The starting design was a nanobody of 123 residues, modelled against a DUF4125 domain-containing protein from Desulfovibrionaceae. All structures and outcomes described here were computed, so they are plausible predictions that no measurement has confirmed.

Target sequence: MAKDKRTQLIEQIIKLELDMFLAVNNRGGTSLCQERPESFRIMRNMTHSVLPYEYLESYLADLEQAVIDKRNLMTEKYALMEGLIPKQNNSPAITEIVSMESEWRKEVAAQFPRSVHPDGHQSFCLYLGSELQTYSPKTLDIYLAYAQSVQEKHGNLVRERYEILMRMLGYESLTHCEESIAKPVK

Starting design: EVQLVESGGGLVKPGGSLRLSCAASGFTVSNLVMAWFRQAPGKEREFVSAITRNGRTFYADSVKGRFTISRDNAKNSLYLQMNSLRAEDTAVYYCARLQDPAFLFWGTGSAYWGQGTLVTVSS

A model of the two together, with the target as the first chain:
Amino acid sequence: MAKDKRTQLIEQIIKLELDMFLAVNNRGGTSLCQERPESFRIMRNMTHSVLPYEYLESYLADLEQAVIDKRNLMTEKYALMEGLIPKQNNSPAITEIVSMESEWRKEVAAQFPRSVHPDGHQSFCLYLGSELQTYSPKTLDIYLAYAQSVQEKHGNLVRERYEILMRMLGYESLTHCEESIAKPVK
Amino acid sequence: EVQLVESGGGLVKPGGSLRLSCAASGFTVSNLVMAWFRQAPGKEREFVSAITRNGRTFYADSVKGRFTISRDNAKNSLYLQMNSLRAEDTAVYYCARLQDPAFLFWGTGSAYWGQGTLVTVSS
Repeated sequence: MAKDKRTQLIEQIIKLELDMFLAVNNRGGTSLCQERPESFRIMRNMTHSVLPYEYLESYLADLEQAVIDKRNLMTEKYALMEGLIPKQNNSPAITEIVSMESEWRKEVAAQFPRSVHPDGHQSFCLYLGSELQTYSPKTLDIYLAYAQSVQEKHGNLVRERYEILMRMLGYESLTHCEESIAKPVK
Repeated sequence: EVQLVESGGGLVKPGGSLRLSCAASGFTVSNLVMAWFRQAPGKEREFVSAITRNGRTFYADSVKGRFTISRDNAKNSLYLQMNSLRAEDTAVYYCARLQDPAFLFWGTGSAYWGQGTLVTVSS
């Protein structure tokens, strides 16, 4: 029938994010990701799909407010990643979230090293931290509370995102993907 | 041993067509995400196309509508049909097996690469 409200929120978020992403001005050339808008949509869908409804509503409001304020949150994120602007968000929630997701990624990479390569760890933390810098205090608080609840239940949001990604790529699971990749010849 | 051997490159005039082939050994092409990348002189290697395990395909915007990725499971081979070629398509084309499937989305990670096949589009 009609798409549920959760799916509609995620689609609205991704539409705004993609518009911002495609408008990023690169002086040396277009980012490689700008050549792949469908890959961007899949990555953002995976990112948001594990997060609660309250987060989705709050983050959509952040994006809508950014449009009103003539801000491009994707430009800000990439400028932060490249060191072109200083960090402007002092919320301790950012450090706490990055710390938890860093440990979760280490766990996933340790268990699935062919599918989740350890060399990507620093880039993962930089991307996440830079994105969180663009969040409102309300969205950060919702994210942190949810991440803490997942941690208390011994869950792993990084694992959940990879499981979604694996199914989208045609694997049954992250385990299935790991088993499908041949080991290098020694 | 994992090996990827590309063929089918060559010189073609603008508007022409080429079909690239990638023969794989040491693994089953249909079990993994396979991709084509290209590298023009003085530029970084860039994504061209990918095909996932369940047959979903991805294309860079610059080639969408002109290039078609496919595979032949019986021959354990990956293909790239390139139509309406332009001068800016001139590059060395690489077949790739993505070890880290997230490479497709984040642009970083590990892959097995072939040796490449040169495509030159010139009047």

Residues are numbered sequentially along each chain, not by an antibody scheme. The binder sat on a largely helical surface. Its CDR2 ran from target residues L169, G170 and Y171 to target E38 and I42, while L32 in its CDR1 rested against target S180 and I181. In CDR3, F105 and W106 met a hydrophobic patch that included target I42, M43, M46 and L165, and binder D100 hydrogen-bonded to the backbone of target H117. The framework reached target E35, R36 and P37.

## Round 1: positions 54 and 58

The variant with N to H at position 54 and F to Y at position 58 was predicted to bind less tightly than the starting design. In CDR2, N54 had rested against target G170, and F58 against target E38 and I42. The variant could not be placed reliably, so its contacts were unknown, and neither edit could be blamed alone. The start remained the working design, the one on which the next edit was made.

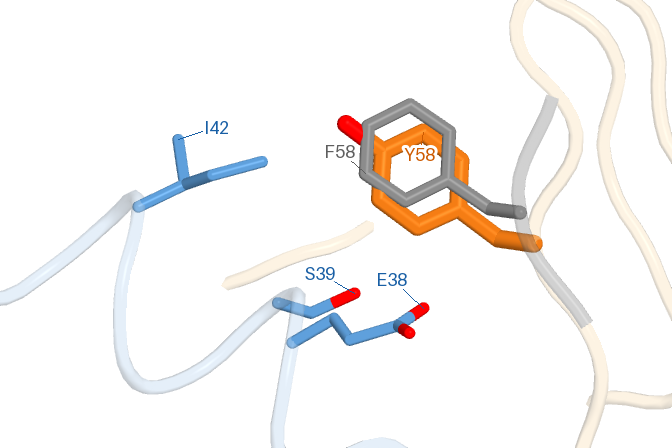
F to Y at position 58, with the old side chain in gray, the new one in orange and target E38, S39 and I42 in blue. Throughout, dashed lines are the polar contacts of just the one model drawn; a bond that most other predictions lack is treated as absent in the text.

## Round 2: position 54

N to R at position 54 left the binder's predicted hold on the target looser, and the edit was dropped. A short, neutral amide beside target G170 became a long, positively charged side chain. There was no dependable model of the new complex, so a poor fit of size or charge against this target loop was only an inference.

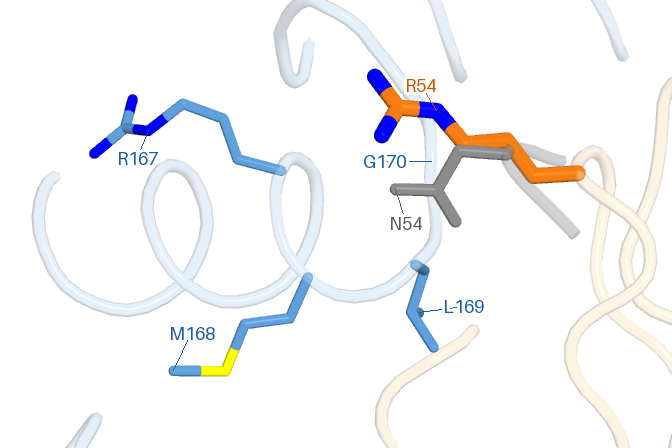
N to R at position 54, with target R167, M168, L169 and G170.

## Round 3: positions 31 and 58

With N to H at position 31 and F to Y at position 58, predicted binding went down. N31, in CDR1, had only grazed target Y171 and S180, and the variant's placement was too uncertain to show new contacts. Tyrosine at position 58 had now appeared in two weaker variants, which cast suspicion on its added hydroxyl without isolating it. Neither edit was kept.

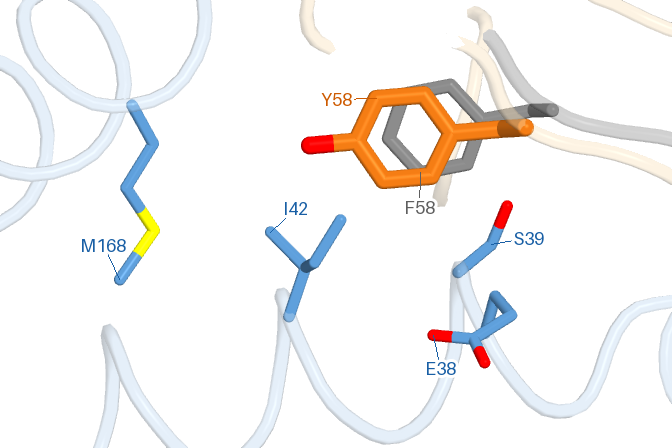
F to Y at position 58, with target E38, S39, I42 and M168.

## Round 4: position 58

Computed binding after F to L at position 58 was better than that of the working design. Leucine touched the same target residues as phenylalanine, E38 and I42, but contacts shifted elsewhere. Binder V33 gained a backbone hydrogen bond to target Y171, binder F105 exchanged target L169 for M43 and M46, and binder P101 lost target C177.

A smaller, still hydrophobic side chain may have let the binder settle more comfortably against the target helix. The edit was carried forward.

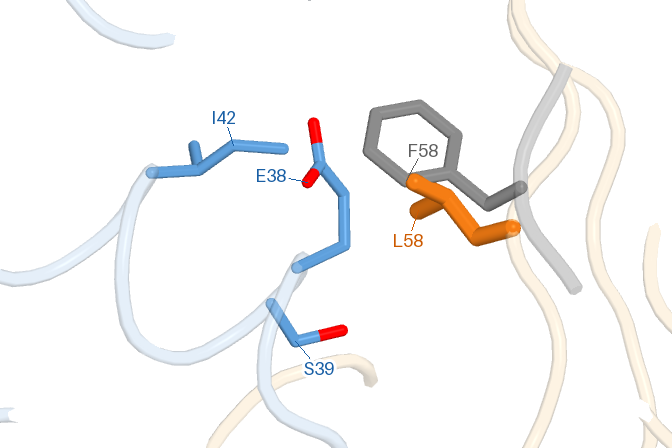
F to L at position 58, with target E38, S39 and I42.

## Round 5: position 53

Between the working design and the variant with R to V at position 53, the better predicted binder was the variant. Valine kept this CDR2 position's backbone-to-backbone hydrogen bond with target L169 and its contacts with G170 and Y171. It gave up arginine's hydrogen bond to the backbone of target G170 and its contact with H176.

Those extras may have been worth little, since a long, charged side chain is costly to immobilize and to strip of water. Compact valine joined the working design.

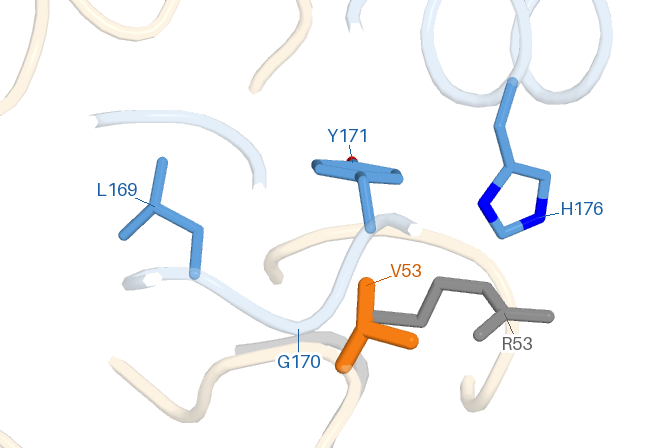
R to V at position 53, with target L169, G170, Y171 and H176.

## Round 6: position 106

The variant with W to F at position 106 roughly kept its predicted affinity. In the working design, this CDR3 tryptophan now lay against target Y127. Phenylalanine held that contact and also reached target M43, suggesting that either aromatic ring could serve here. With no clear advantage to the edit, W106 stayed.

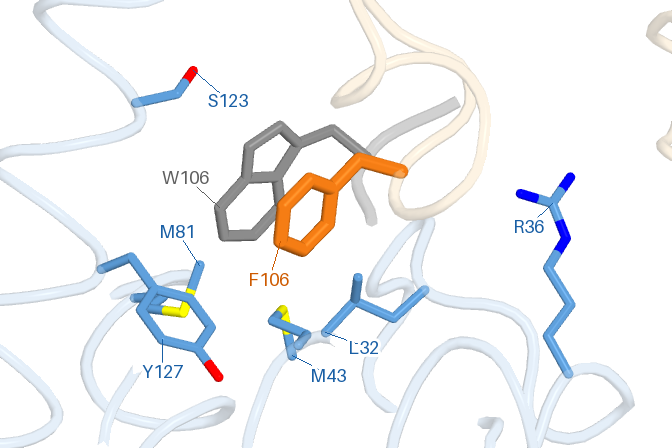
W to F at position 106, with target residues including R36, M43 and Y127.

## Round 7: position 99

The variant with Q to W at position 99 was predicted to bind far less tightly than the working design and was set aside. The CDR3 glutamine had touched target I181. Tryptophan kept that contact and added target R114 and H117, while binder S62 lost a hydrogen bond to target E35. The bulky ring may have nudged the binder out of its preferred seat, a reminder that added contacts need not improve a fit.

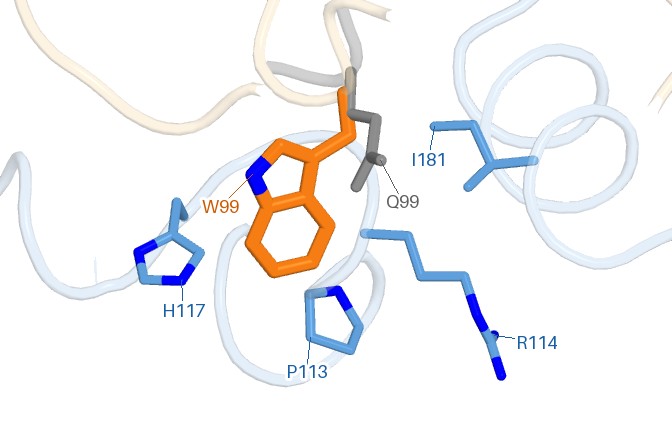
Q to W at position 99, with target P113, R114, H117 and I181.

## Round 8: position 58

L to R at position 58 left the modelled hold on the target much looser. Arginine might seem a natural partner for target E38, but leucine had also lain against the nonpolar target I42, where a charge could be costly to bury. No trustworthy placement emerged to test that reading. Leucine was retained.

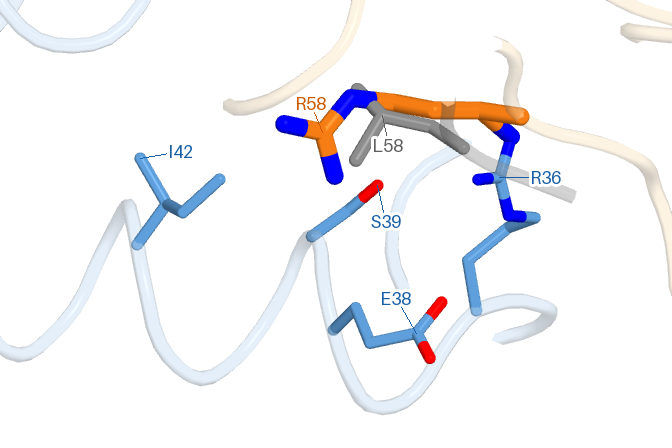
L to R at position 58, with target R36, E38, S39 and I42.

## Round 9: position 59

With Y to F at position 59, predicted binding stayed about where it was. The CDR2 tyrosine had made a backbone hydrogen bond to target E38, whereas phenylalanine only brushed target E35. Neither that bond nor the tyrosine hydroxyl appeared essential. The working design kept Y59.

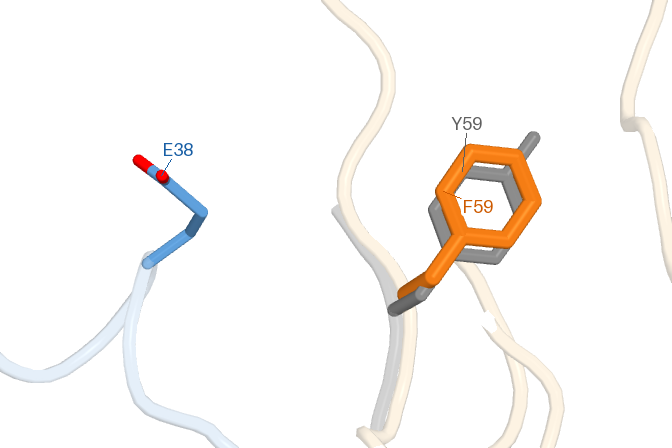
Y to F at position 59, with target E38.

## Round 10: position 100

Computed binding after D to M at position 100 was far worse than that of the working design. Aspartate had touched target S115 and hydrogen-bonded to the backbone of H117. Methionine instead made a backbone-to-backbone bond with target S115 and lay against V116, Y162, L165 and M166.

Binder Q99 gained a hydrogen bond to the backbone of target R114, but binder P101, F105 and W106 lost target L169, L165 and Y127, respectively. The longer side chain seemed to sacrifice a polar anchor and unsettle the rest of CDR3, and it was not kept.

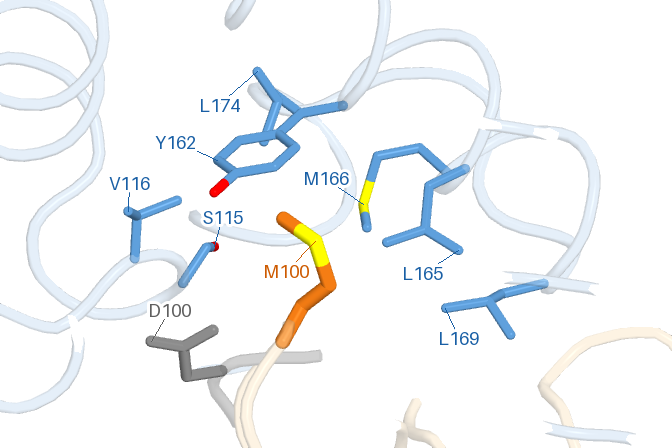
D to M at position 100, with target residues including S115, V116, Y162, L165 and M166.

## Round 11: positions 52 and 58

Between the working design and the variant with T to I at position 52 and L to N at position 58, the working design was by far the better predicted binder, and it stayed. Binder T52 had touched target L169, and binder L58 had touched target E38 and I42. The variant had no reliable pose. Crowding by isoleucine or a polar amide beside target I42 could each have hurt, but their effects could not be separated.

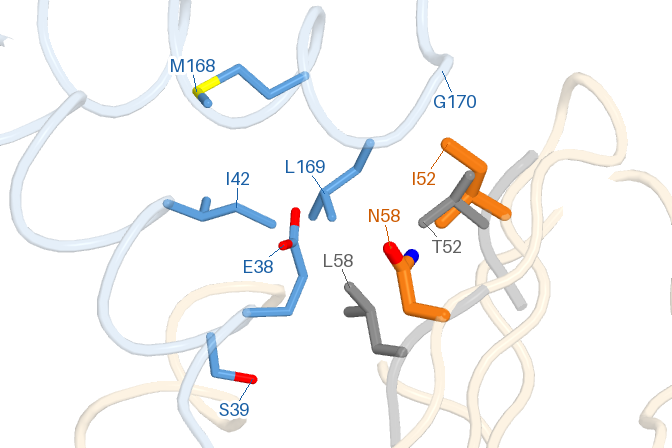
T to I at position 52 and L to N at position 58, with target residues including E38, I42 and L169.

## Round 12: position 54

The variant with N to Y at position 54 lost a great deal of predicted affinity and was discarded. A large aromatic ring replaced the small amide next to target G170. Glycine has no side chain and allows close approach, so there may have been little room, although the new complex was too uncertain to show this.

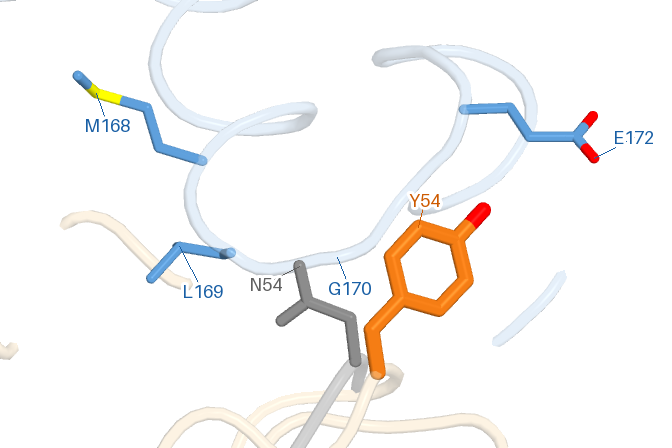
N to Y at position 54, with target M168, L169, G170 and E172.

## Round 13: position 54

The variant with N to Q at position 54 was expected to bind far less tightly than the working design. Glutamine kept the amide and added just one methylene group, yet this variant also could not be placed with confidence. Every replacement tried here was larger than asparagine, suggesting that the spot beside target G170, or the shape of the CDR2 turn itself, favored the short residue. N54 stayed.

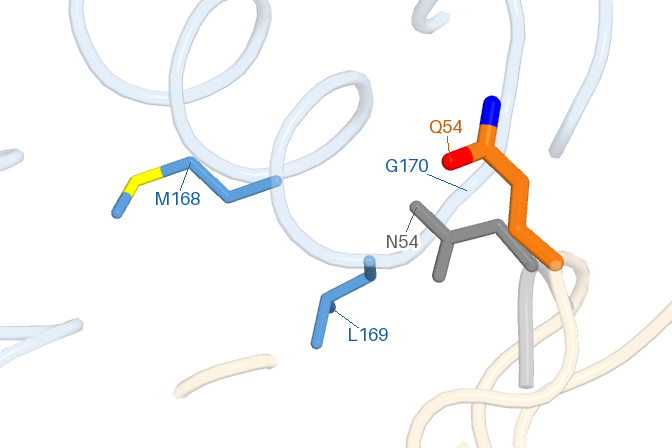
N to Q at position 54, with target M168, L169 and G170.

## Round 14: position 100

D to F at position 100 left the predicted hold much looser, and aspartate was retained. Phenylalanine touched target M166 but lost the contact with S115 and the hydrogen bond to H117, while binder F105 lost target S39. As with methionine, hydrophobic contact apparently could not replace a short polar side chain bonded to the target's backbone.

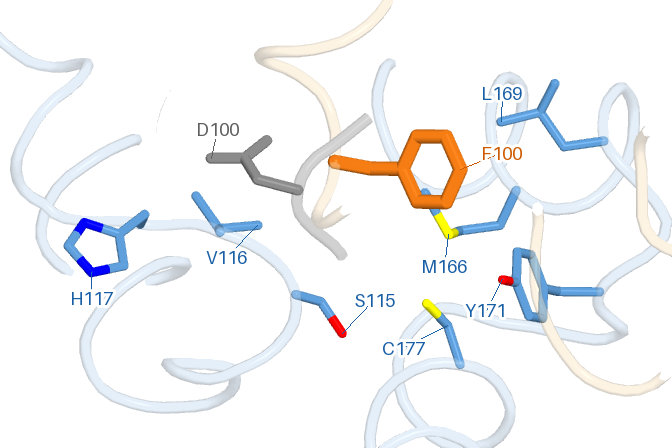
D to F at position 100, with target residues including S115, H117 and M166.

## Round 15: positions 31 and 99

With N to D at position 31 and Q to D at position 99, predicted binding went up. Binder D31 still only skimmed target Y171 and S180, and now K183 as well. Binder D99 kept the contact with target I181, and its neighbor D100 gained a hydrogen bond to target Y162.

The new negative charges may have suited a region bearing target K183 and R114, although neither formed a salt bridge. Neither edit was tried alone, so the credit belonged to the pair, and both were carried forward.

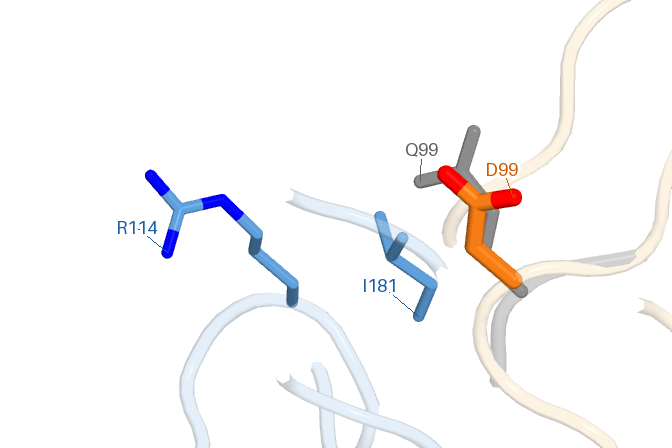
Q to D at position 99, with target R114 and I181.

## Round 16: positions 58 and 99

Modelled binding after L to Y at position 58 and D to N at position 99 was far worse than that of the working design. Tyrosine still touched target E38 and I42, and asparagine still touched target I181. However, binder R56 lost target I42 and binder Y59 lost its backbone bond to target E38, while binder D61 gained contact with target E35. The ring may have displaced its neighbors, and removing the charge at position 99 may also have mattered. Both edits were dropped.

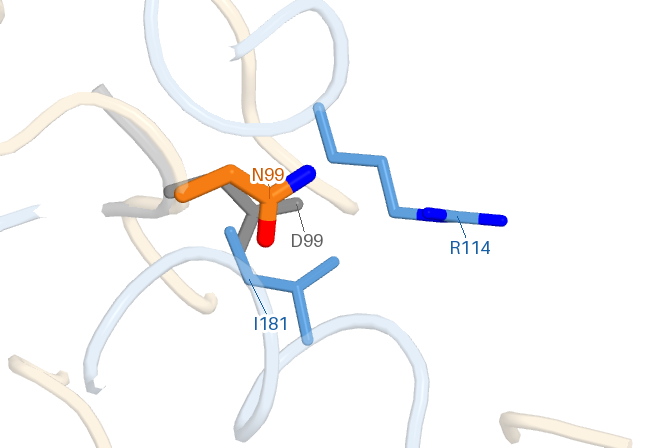
D to N at position 99, with target R114 and I181.

## Round 17: position 58

Between the working design and the variant with L to F at position 58, the better predicted binder was the working design. Phenylalanine kept the contacts with target E38 and I42, but binder Y59 again lost its bond to target E38, and binder D61 again met target E35. Losing that bond had been tolerated in round 9, so it was more likely a sign of altered seating than the whole cause. Leucine stayed, in agreement with round 4.

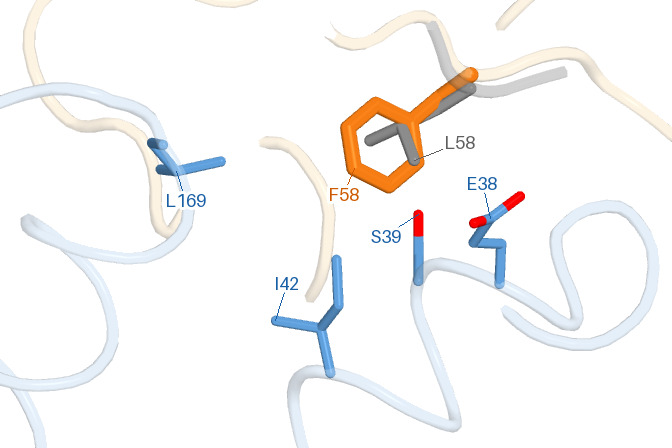
L to F at position 58, with target E38, S39, I42 and L169.

## Round 18: position 33

The variant with V to F at position 33 lost much of its predicted affinity. The CDR1 valine had nestled against target L169 and Y171, with a backbone hydrogen bond to the latter. Phenylalanine kept only the contact with target L169, and the binder took a different pose, probably because the ring did not fit the space valine had filled. The edit was not kept.

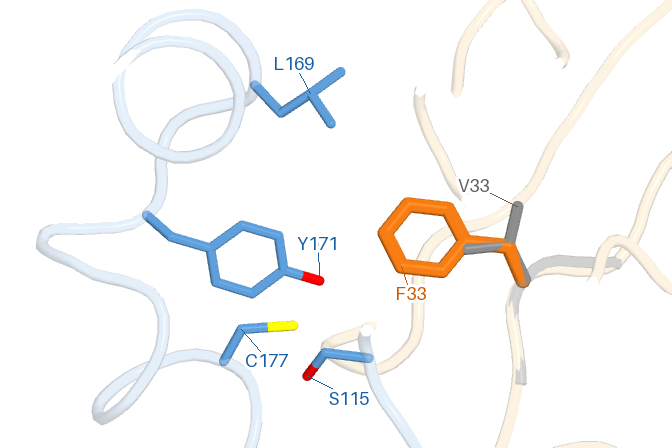
V to F at position 33, with the old binder laid onto the new pose beside target S115, L169, Y171 and C177.

## The final design and what the target favored

The best design overall was the working design from round 15, which was predicted to bind far better than the start and had a confidently modelled interface. It carried N to D at position 31, R to V at position 53, F to L at position 58 and Q to D at position 99.

Final design: EVQLVESGGGLVKPGGSLRLSCAASGFTVSDLVMAWFRQAPGKEREFVSAITVNGRTLYADSVKGRFTISRDNAKNSLYLQMNSLRAEDTAVYYCARLDDPAFLFWGTGSAYWGQGTLVTVSS

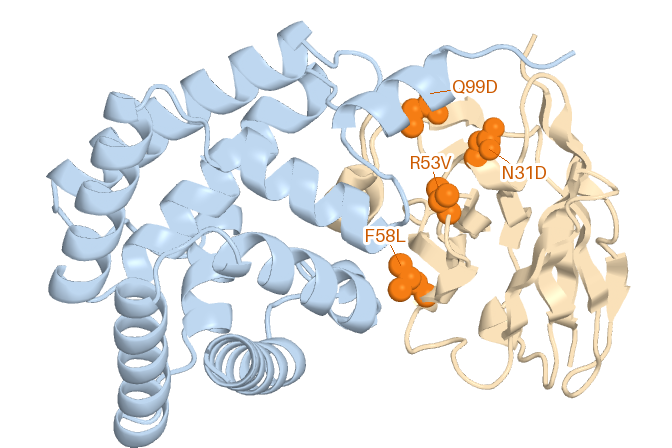
The whole final complex, with the target in pale blue, the binder in pale orange and the side chains that differ from the start as orange spheres.

The predictions favored a hydrophobic center held in place by backbone hydrogen bonds. Binder P101 and F105, which were never edited, covered a surface including target I42, M43, M46, L165, M166 and L169. Beside them, either tryptophan or phenylalanine at position 106 served against target Y127. Compact nonpolar side chains were preferred around this center: valine at positions 33 and 53 against the target stretch from L169 to Y171, and leucine at position 58 against target E38 and I42.

At the polar positions, the predictions favored short side chains: asparagine at 54 beside target G170, aspartate at 100 bonded to target H117 and Y162, and aspartates at 31 and 99, taken together. Position 59 accepted tyrosine or phenylalanine. The predictions argued against bulky rings at positions 33, 58 and 99, arginine at 53 or 58, larger residues at 54, and hydrophobic replacements at 100, even where these offered new contacts.